Substitutions in a minibinder against a bacterial PAS/PAC sensor hybrid histidine protein

The target, a bacterial PAS/PAC sensor hybrid histidine protein or one domain of it, had this sequence: MDKIQGHGERVLIVEGDQAVRQMALQMVRFLGYSVTAVASGEEAVSYLERNPTHLVMLDMHLNPGLNGCETYERVLAVRPGQPAIVVSACAEMGEVSRAMDLGVSHFVQKPFTIHELGSAIQAALAEGGQALNRW

The starting minibinder had this sequence: MSEEERKKAFSDILISYIKYLAAELKRMKKNGSSSKETRKIRKYLEEAIEELEKTGLDSPDAKEVRKLVKSV

Co-folded model of the target and the binder:
């Protein structure tokens, strides 16, 4: 647990299911991150236009509206190279593969524990950690 | 964060997690999922309950989720 502790890095959670969104918010906040959570891909893109973020935690199933891959494509248009991890149910593995091709670094399968989530966040931050030095 | 605040925050996470897993388990059973298909969720649910018990907190929310788990 203490090895997955964050240090105030900014994380944006994009999750349409209220229960999962609130749970993830609590987990990521407990891990020591600065967390914002939104319910849709559209909100995520709008938020990132004005708010640089170290990591996006992106649910692959975002209904209604943009799906996860569509969301990440638009995120990259606003924030080139935006580090991200994806959260997915088992049935969404084709979309996960496409997101990885777009540049997502890690995947977390639902249901997830705080350790699984924290480990993915740590690994993704290590791979993409220069983006906010100038911002 | 104080040790008491941190323990409370962790307890709240476990409670939310247990509620989520219980709801998912109920949905899977309603949809005809087998005991093999629900094994991971049941394991994670048992582990989360064990962690909640280790906290020693006995809030109304903790009492509620213990009852909920018995019903699934």
């Amino acid at each position: 647990m203490d090895k997955i502790q964050g240090h105030g890095e900014r994380v944006l959670i994009v999750e349409g299911d209220q229960a999962v969104r609130q749970m993830a918010l609590q987990m990521v906040r407990f891990l020591g991150y600065s967390v914002t959570a939104v319910a849709s891909g559209e909100e995520a893109v709008s938020y990132l236009e004005r708010n640089p973020t170290h990591l996006v935690m992106l649910d692959m199933h975002l209904n209604p509206g943009l799906n996860g891959c569509e969301t990440y494509e638009r995120v990259l248009a606003v924030r080139p190279g935006q580090p991200a991890i994806v959260v997915s149910a088992c049935a969404e593995m084709g979309e996960v593969s496409r997101a990885m091709d777009l540049g997502v670094s890690h995947f977390v399968q639902k249901p997830f524990t705080i350790h699984e989530l924290g480990s993915a966040i740590q690994a993704a931050l290590a791979e993409g950690g220069q983006a906010l030095n100038r911002w | 964060m104080s040790e008491e605040e941190r323990k409370k925050a962790f307890s709240d996470i476990l409670i939310s997690y247990i509620k989520y897993l219980a709801a998912e388990l109920k949905r899977m059973k309603k949809n005809g999922s087998s005991s093999k298909e629900t094994r991971k969720i049941r394991k994670y649910l048992e582990e989360a309950i064990e962690e909640l018990e280790k906290t020693g907190l006995d809030s109304p929310d903790a009492k509620e989720v213990r009852k909920l788990v018995k019903s699934v």

All structures and outcomes described here were predicted by computation, and none was measured.

The first variant carried E24A, and it was predicted to be strongly destabilizing for binding. Position 24 lies in the binder's first helix, where neither the glutamate nor the alanine held a steady contact with the target. The only change at the interface was that the binder's Y20 came to rest against the target's P111, so the contacts did not explain the loss. The starting sequence remained the working design.

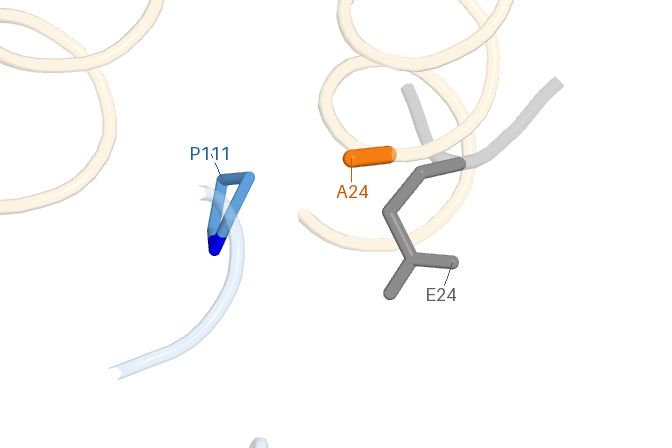
E24A near the target's P111, with the old side chain in gray, the new one in orange and target residues in blue. Dashes in these pictures mark polar contacts in a single prediction; some don't hold up in repeat predictions, and the text doesn't count them.

When introduced into the binder, L57I had essentially no effect on predicted binding. This residue sits in a loop away from the target, and neither side chain reached across. Exchanging similar hydrophobic residues there evidently mattered little, and L57 was retained.

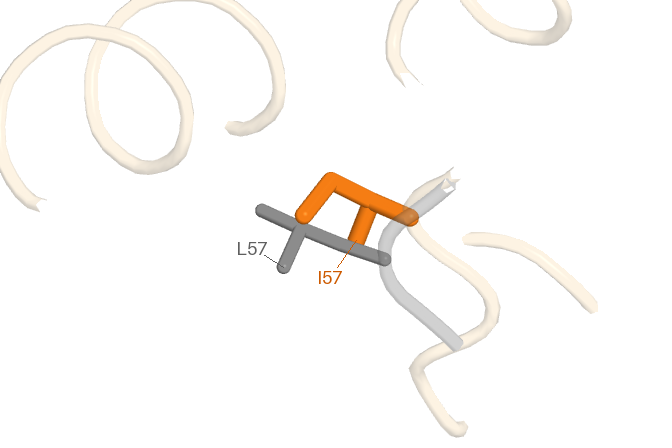
L57I, with no target residue near enough to be drawn.

The variant combining S16L and K63R was predicted to bind more tightly than the working design. In the first helix, S16 had formed a hydrogen bond with the target's Q26. Leucine gave that up and lay against both Q26 and M23 of the target, while the binder's Y20 picked up P111. Position 63, in the third helix, stayed clear of the target as either lysine or arginine. The likelier source of the gain was leucine covering the nonpolar methionine side chain, although the substitutions were not tested separately. Both entered the working design.

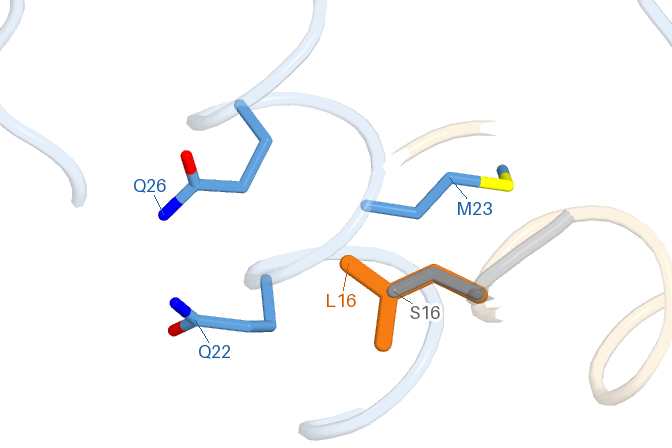
S16L beside the target's Q22, M23 and Q26.

I13L together with Y44F was predicted to destabilize the complex severely. At position 13 in the first helix, leucine met the same target residues as isoleucine had, namely Q26, M27 and F30. In the second helix, Y44 had lain against the target's P111, T113 and E116 and was hydrogen bonded to E116. Phenylalanine, lacking the hydroxyl, lost E116 and settled against P111, F112 and T113, and the binder's L21 came away from P111. The missing hydrogen bond was a plausible cost, but a poorer fit at position 13 could also have contributed. Neither substitution was kept.

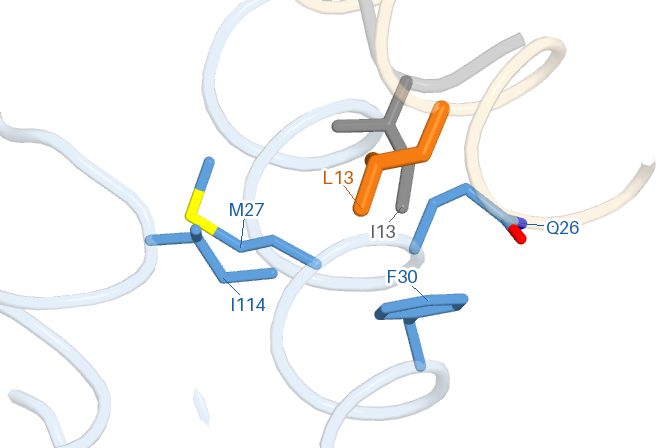
I13L among the target's Q26, M27, F30 and I114.

Introducing F10Y and I13N greatly impaired predicted binding. The variant could not be placed on the target with confidence, so its contacts were unknown. In the working design, F10 and I13 both leaned on the target's F30, with I13 also covering Q26 and M27. Both substitutions added polar groups to this largely hydrophobic patch, where burying them without hydrogen-bonding partners would be costly. Their separate effects could not be told apart, and the working design stood.

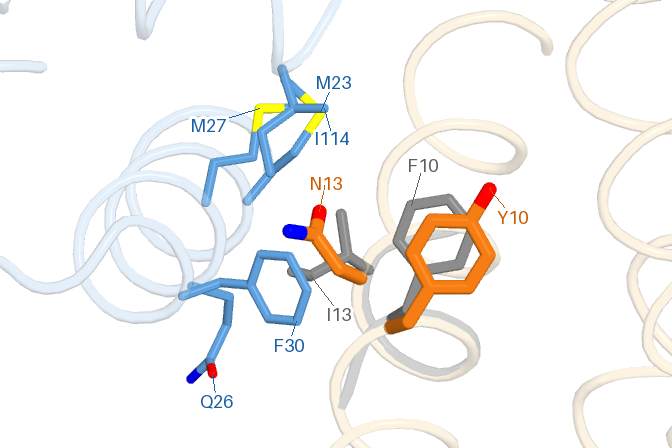
I13N and F10Y, laid onto the earlier design's pose, with the target's M23, Q26, M27, F30 and I114.

With A9G, the modelled complex was much weaker than that of the working design. The methyl group of A9, in the first helix, had rested on the target's F30, whereas glycine only grazed the ring. Glycine also makes a helix less stable, so the substitution probably cost both a small hydrophobic contact and some of the order in the helix that presented it. A9 stayed.

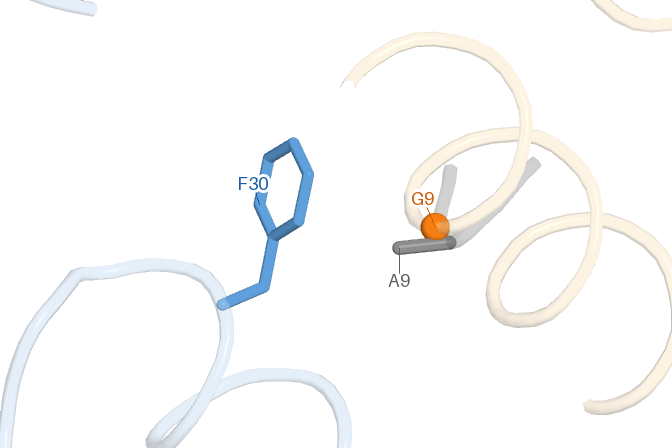
A9G next to the target's F30.

The pairing of F10L and L16N was destabilizing for predicted binding. Leucine at position 10 still reached the target's F30, as phenylalanine had. Asparagine at position 16, however, lost the target's M23 and only brushed Q26, while the binder's I13 gained a contact with the target's I114. The clearest loss was thus the hydrophobic cover over M23, though this variant alone could not assign the blame. The pair was not carried forward.

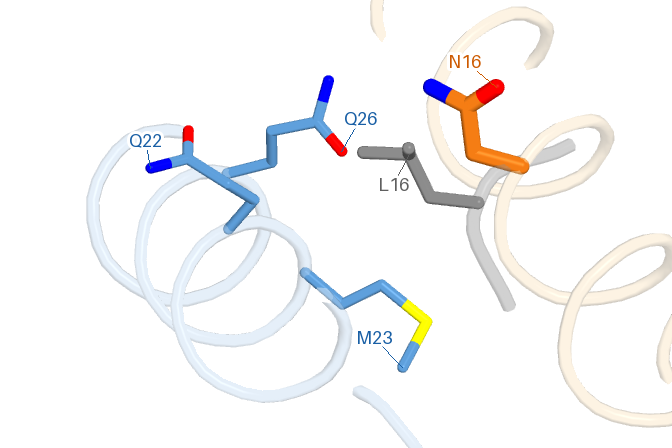
L16N with the target's Q22, M23 and Q26.

Placing Y17E in the binder improved its predicted binding. Y17, in the middle of the first helix, had lain across the target's M23, M27, F112 and T113, with a hydrogen bond to the F112 backbone. Glutamate kept M27 and T113 and bonded to the backbone of the target's I114 instead. The binder's Y20 then took over the contact with F112 and the hydrogen bond to its backbone, and the binder's F10 reached the target's M1.

The target's I114 begins a helix, where exposed backbone NH groups and a partial positive charge generally suit a carboxylate. Glutamate probably exploited that site while leaving room for Y20 to settle against the preceding loop. Y17E joined the working design.

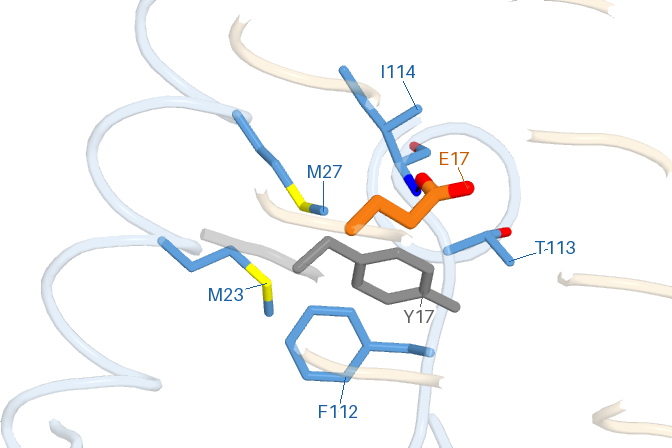
Y17E with the target's M23, M27, F112, T113 and I114.

The variant with E17Y and K40N was expected to bind less tightly than the working design. The restored tyrosine contacted the target's M23, M27 and P111 but made no hydrogen bond to I114, and the binder's Y20 lost its hold on F112. The binder's F10 exchanged M1 for I114, and its Y44 gained P111. In the second helix, K40 had only skimmed the target's E116, and asparagine made no lasting contact. Undoing the arrangement around E17 seemed the more likely cause, though K40N may have added to it. Both were set aside.

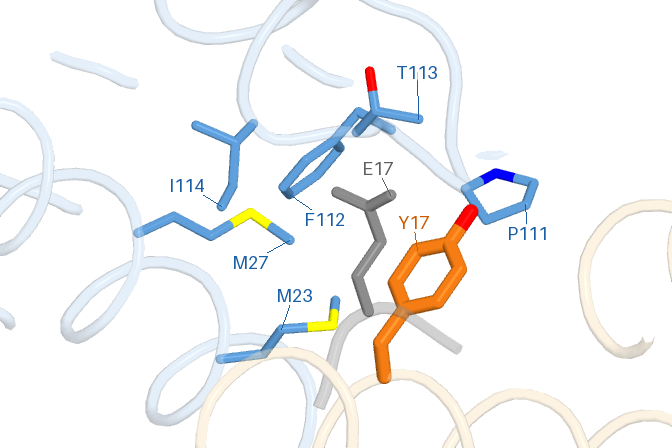
E17Y with the target's M23, M27, P111, F112, T113 and I114.

E17L, on its own, was predicted to destabilize binding. Leucine lay against the target's M23 and M27, as suited a hydrophobic side chain, but it lost T113 and could not hydrogen bond to the I114 backbone. The binder's Y20 again let go of F112. Contact with the methionines apparently did not repay the loss of those polar interactions, and E17 was kept.

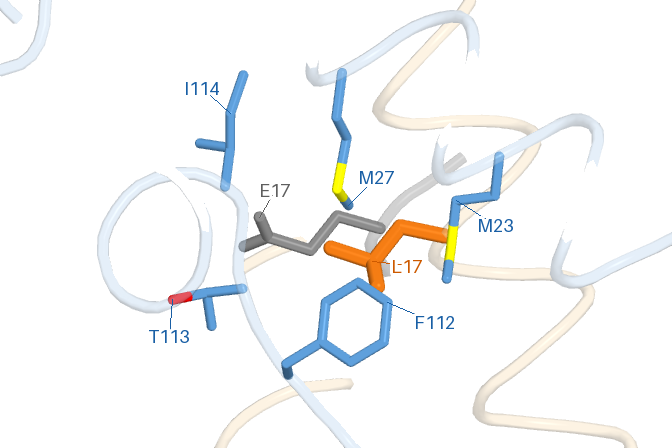
E17L with the target's M23, M27, F112, T113 and I114.

When E17Q was introduced, predicted binding fell sharply. Yet glutamine reproduced the contacts of glutamate, touching the target's M27 and T113 and bonding to the I114 backbone, and the binder's K40 even gained a salt bridge with the target's E116. A neutral amide should interact more weakly than a carboxylate with the start of a helix, which suggested that the charge mattered. The contacts did not explain why the loss was larger than with leucine. The working design was unchanged.

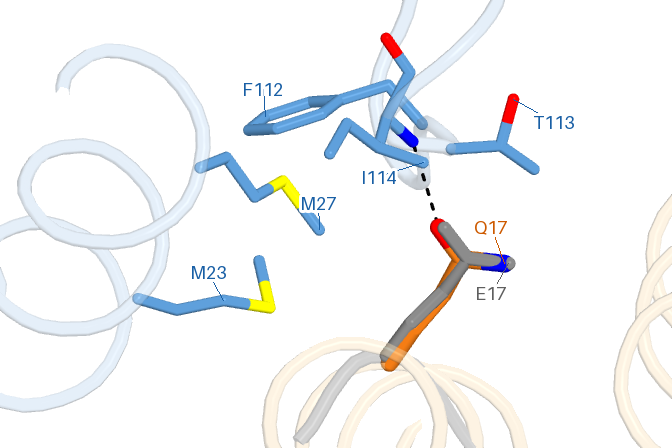
E17Q with the target's M23, M27, F112, T113 and I114.

The complex formed by the A9N and E24R variant was predicted to be weaker than that of the working design. Asparagine at position 9 still touched the target's F30. By this stage E24 rested on the target's P111, and arginine did the same. With the partners unchanged, any explanation had to be tentative. Asparagine is more polar and less suited to a helix than alanine, and arginine put a positive charge near the target's K110. Neither was adopted.

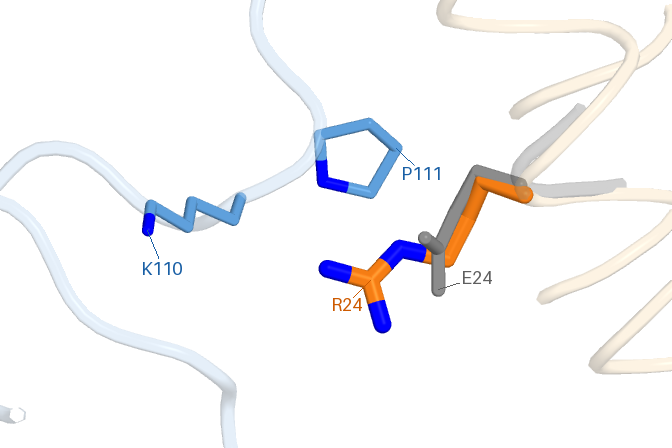
E24R near the target's K110 and P111.

R6I was close to neutral for predicted binding. Near the start of the first helix, R6 had made a hydrogen bond to the target's Q5, which isoleucine replaced with a glancing contact on the target's F30. A hydrogen bond at the edge of an interface competes with water and often contributes little, which may be why it could be spared. The working design kept R6.

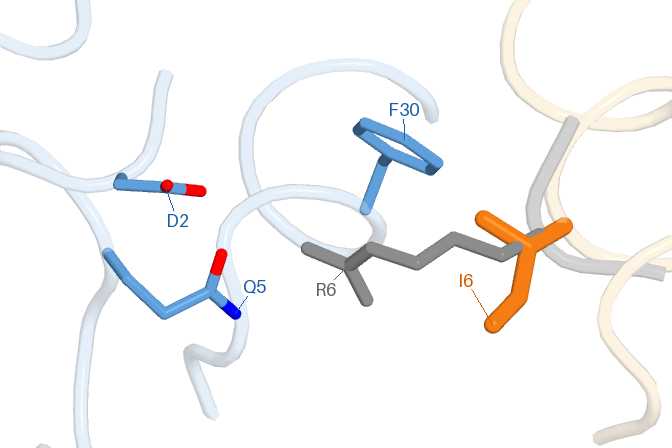
R6I with the target's D2, Q5 and F30.

Together, I13L and K40G impaired binding in the prediction. I13 had been touching the target's Q26, M27, F30 and I114, and leucine kept all but I114. Glycine at position 40 removed a marginal contact with the target's E116 and may have loosened the second helix. Both variants containing I13L had now fared poorly, hinting that the branching of isoleucine fitted this site better, but each had carried another substitution. This pair was also dropped.

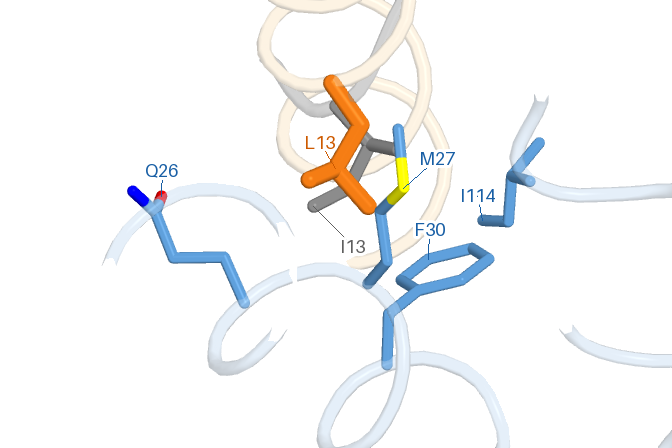
I13L against the target's Q26, M27, F30 and I114.

The variant bearing L16I and Y20F was predicted to bind far less tightly than the working design. Isoleucine at position 16 retained the target's M23 but lost Q26. Phenylalanine at position 20, also in the first helix, stayed against the target's M23, P111 and F112, but lost V20 and had no hydroxyl to offer the F112 backbone. Conservative as they looked, both substitutions removed interactions, and either could have accounted for much of the loss. L16 and Y20 remained.

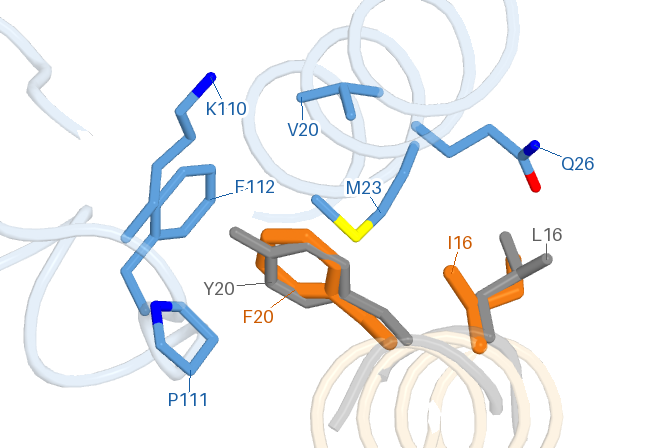
Y20F and L16I with the target's V20, M23, Q26, K110, P111 and F112.

A9F combined with E17D was strongly destabilizing in the modelled complex. Phenylalanine at position 9 reached the target's M1 as well as F30. Aspartate kept T113 and the hydrogen bond to the I114 backbone but lost the target's M27. The binder also shifted as a whole, with its D12 and L16 moving onto F30 and its K19 onto M23, while its R6 lost Q5 and its F10 lost both M1 and F30. A bulky ring may have wedged the helix out of position, or the shorter acid may have pulled it over. Neither substitution was retained.

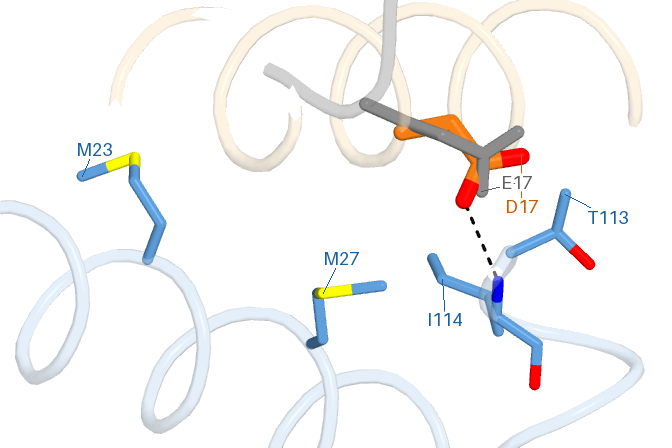
E17D with the target's M23, M27, T113 and I114.

Introduced alone, F10L improved predicted binding. Phenylalanine had touched the target's M1 and F30, and leucine kept only F30, so the contacts did not account for the gain. The smaller side chain may simply have fitted beside the ring more comfortably. The result also pointed to L16N as the liability in the earlier pairing with F10L, although that variant still had tyrosine at position 17. F10L became part of the working design.

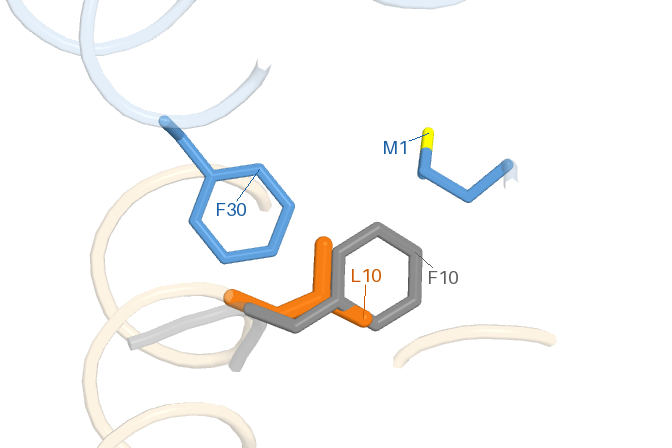
F10L beside the target's M1 and F30.

The I41T variant was predicted to bind about as tightly as the working design. Threonine at this position in the second helix rested on the target's P111 just as isoleucine had, and the binder's M28 also came into contact with that proline. Threonine preserves the branched shape and a methyl group, which was apparently enough here. I41 was left in place.

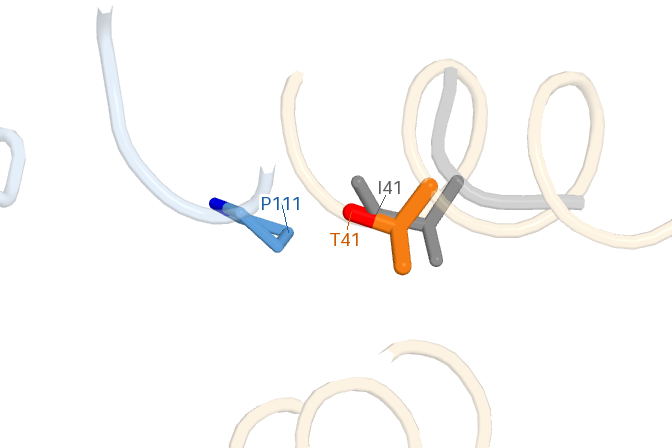
I41T next to the target's P111.

The best design therefore carried F10L, S16L, Y17E and K63R. It was predicted to bind far better than the starting design, with a confidently modelled interface.

Its sequence was: MSEEERKKALSDILILEIKYLAAELKRMKKNGSSSKETRKIRKYLEEAIEELEKTGLDSPDAREVRKLVKSV

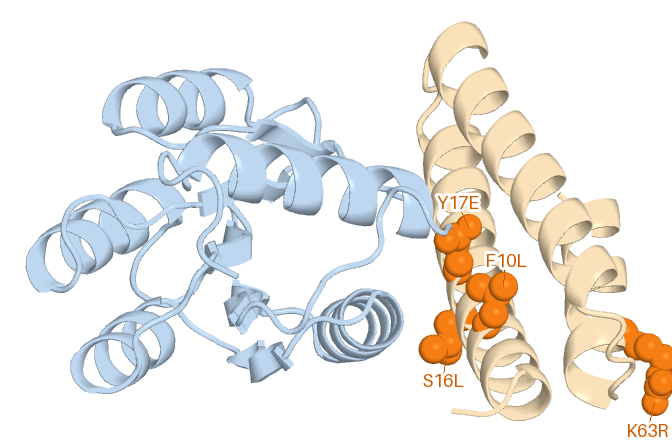
The whole final complex, with the target in pale blue, the binder in pale orange and the side chains that differ from the start as orange spheres.

The predictions favored a binder whose first helix laid modest hydrophobic side chains over the target's M23, M27 and F30. That meant alanine at binder position 9, leucine at 10, isoleucine at 13 and leucine at 16. At position 17 they favored glutamate, which was long enough to touch the target's M27 while presenting a charge to the I114 backbone. The binder's Y20 covered the target's V20, M23, P111 and F112, although its hydrogen bond to F112 was not evident in the final model. The binder's L21, E24 and I41 gathered around P111, and its Y44 and E51 made hydrogen bonds to the target's E116 and H115, respectively.

The clearest things to avoid, on these predictions, were glycine at binder position 9, alanine at 24, and leucine or glutamine at 17. Paired substitutions argued less firmly against polar residues in the hydrophobic patch, a bulky ring at 9, aspartate at 17, leucine at 13, and removing the hydroxyl from Y20 or Y44. Positions 6, 41 and 57 tolerated the substitutions tried, with little change in predicted binding.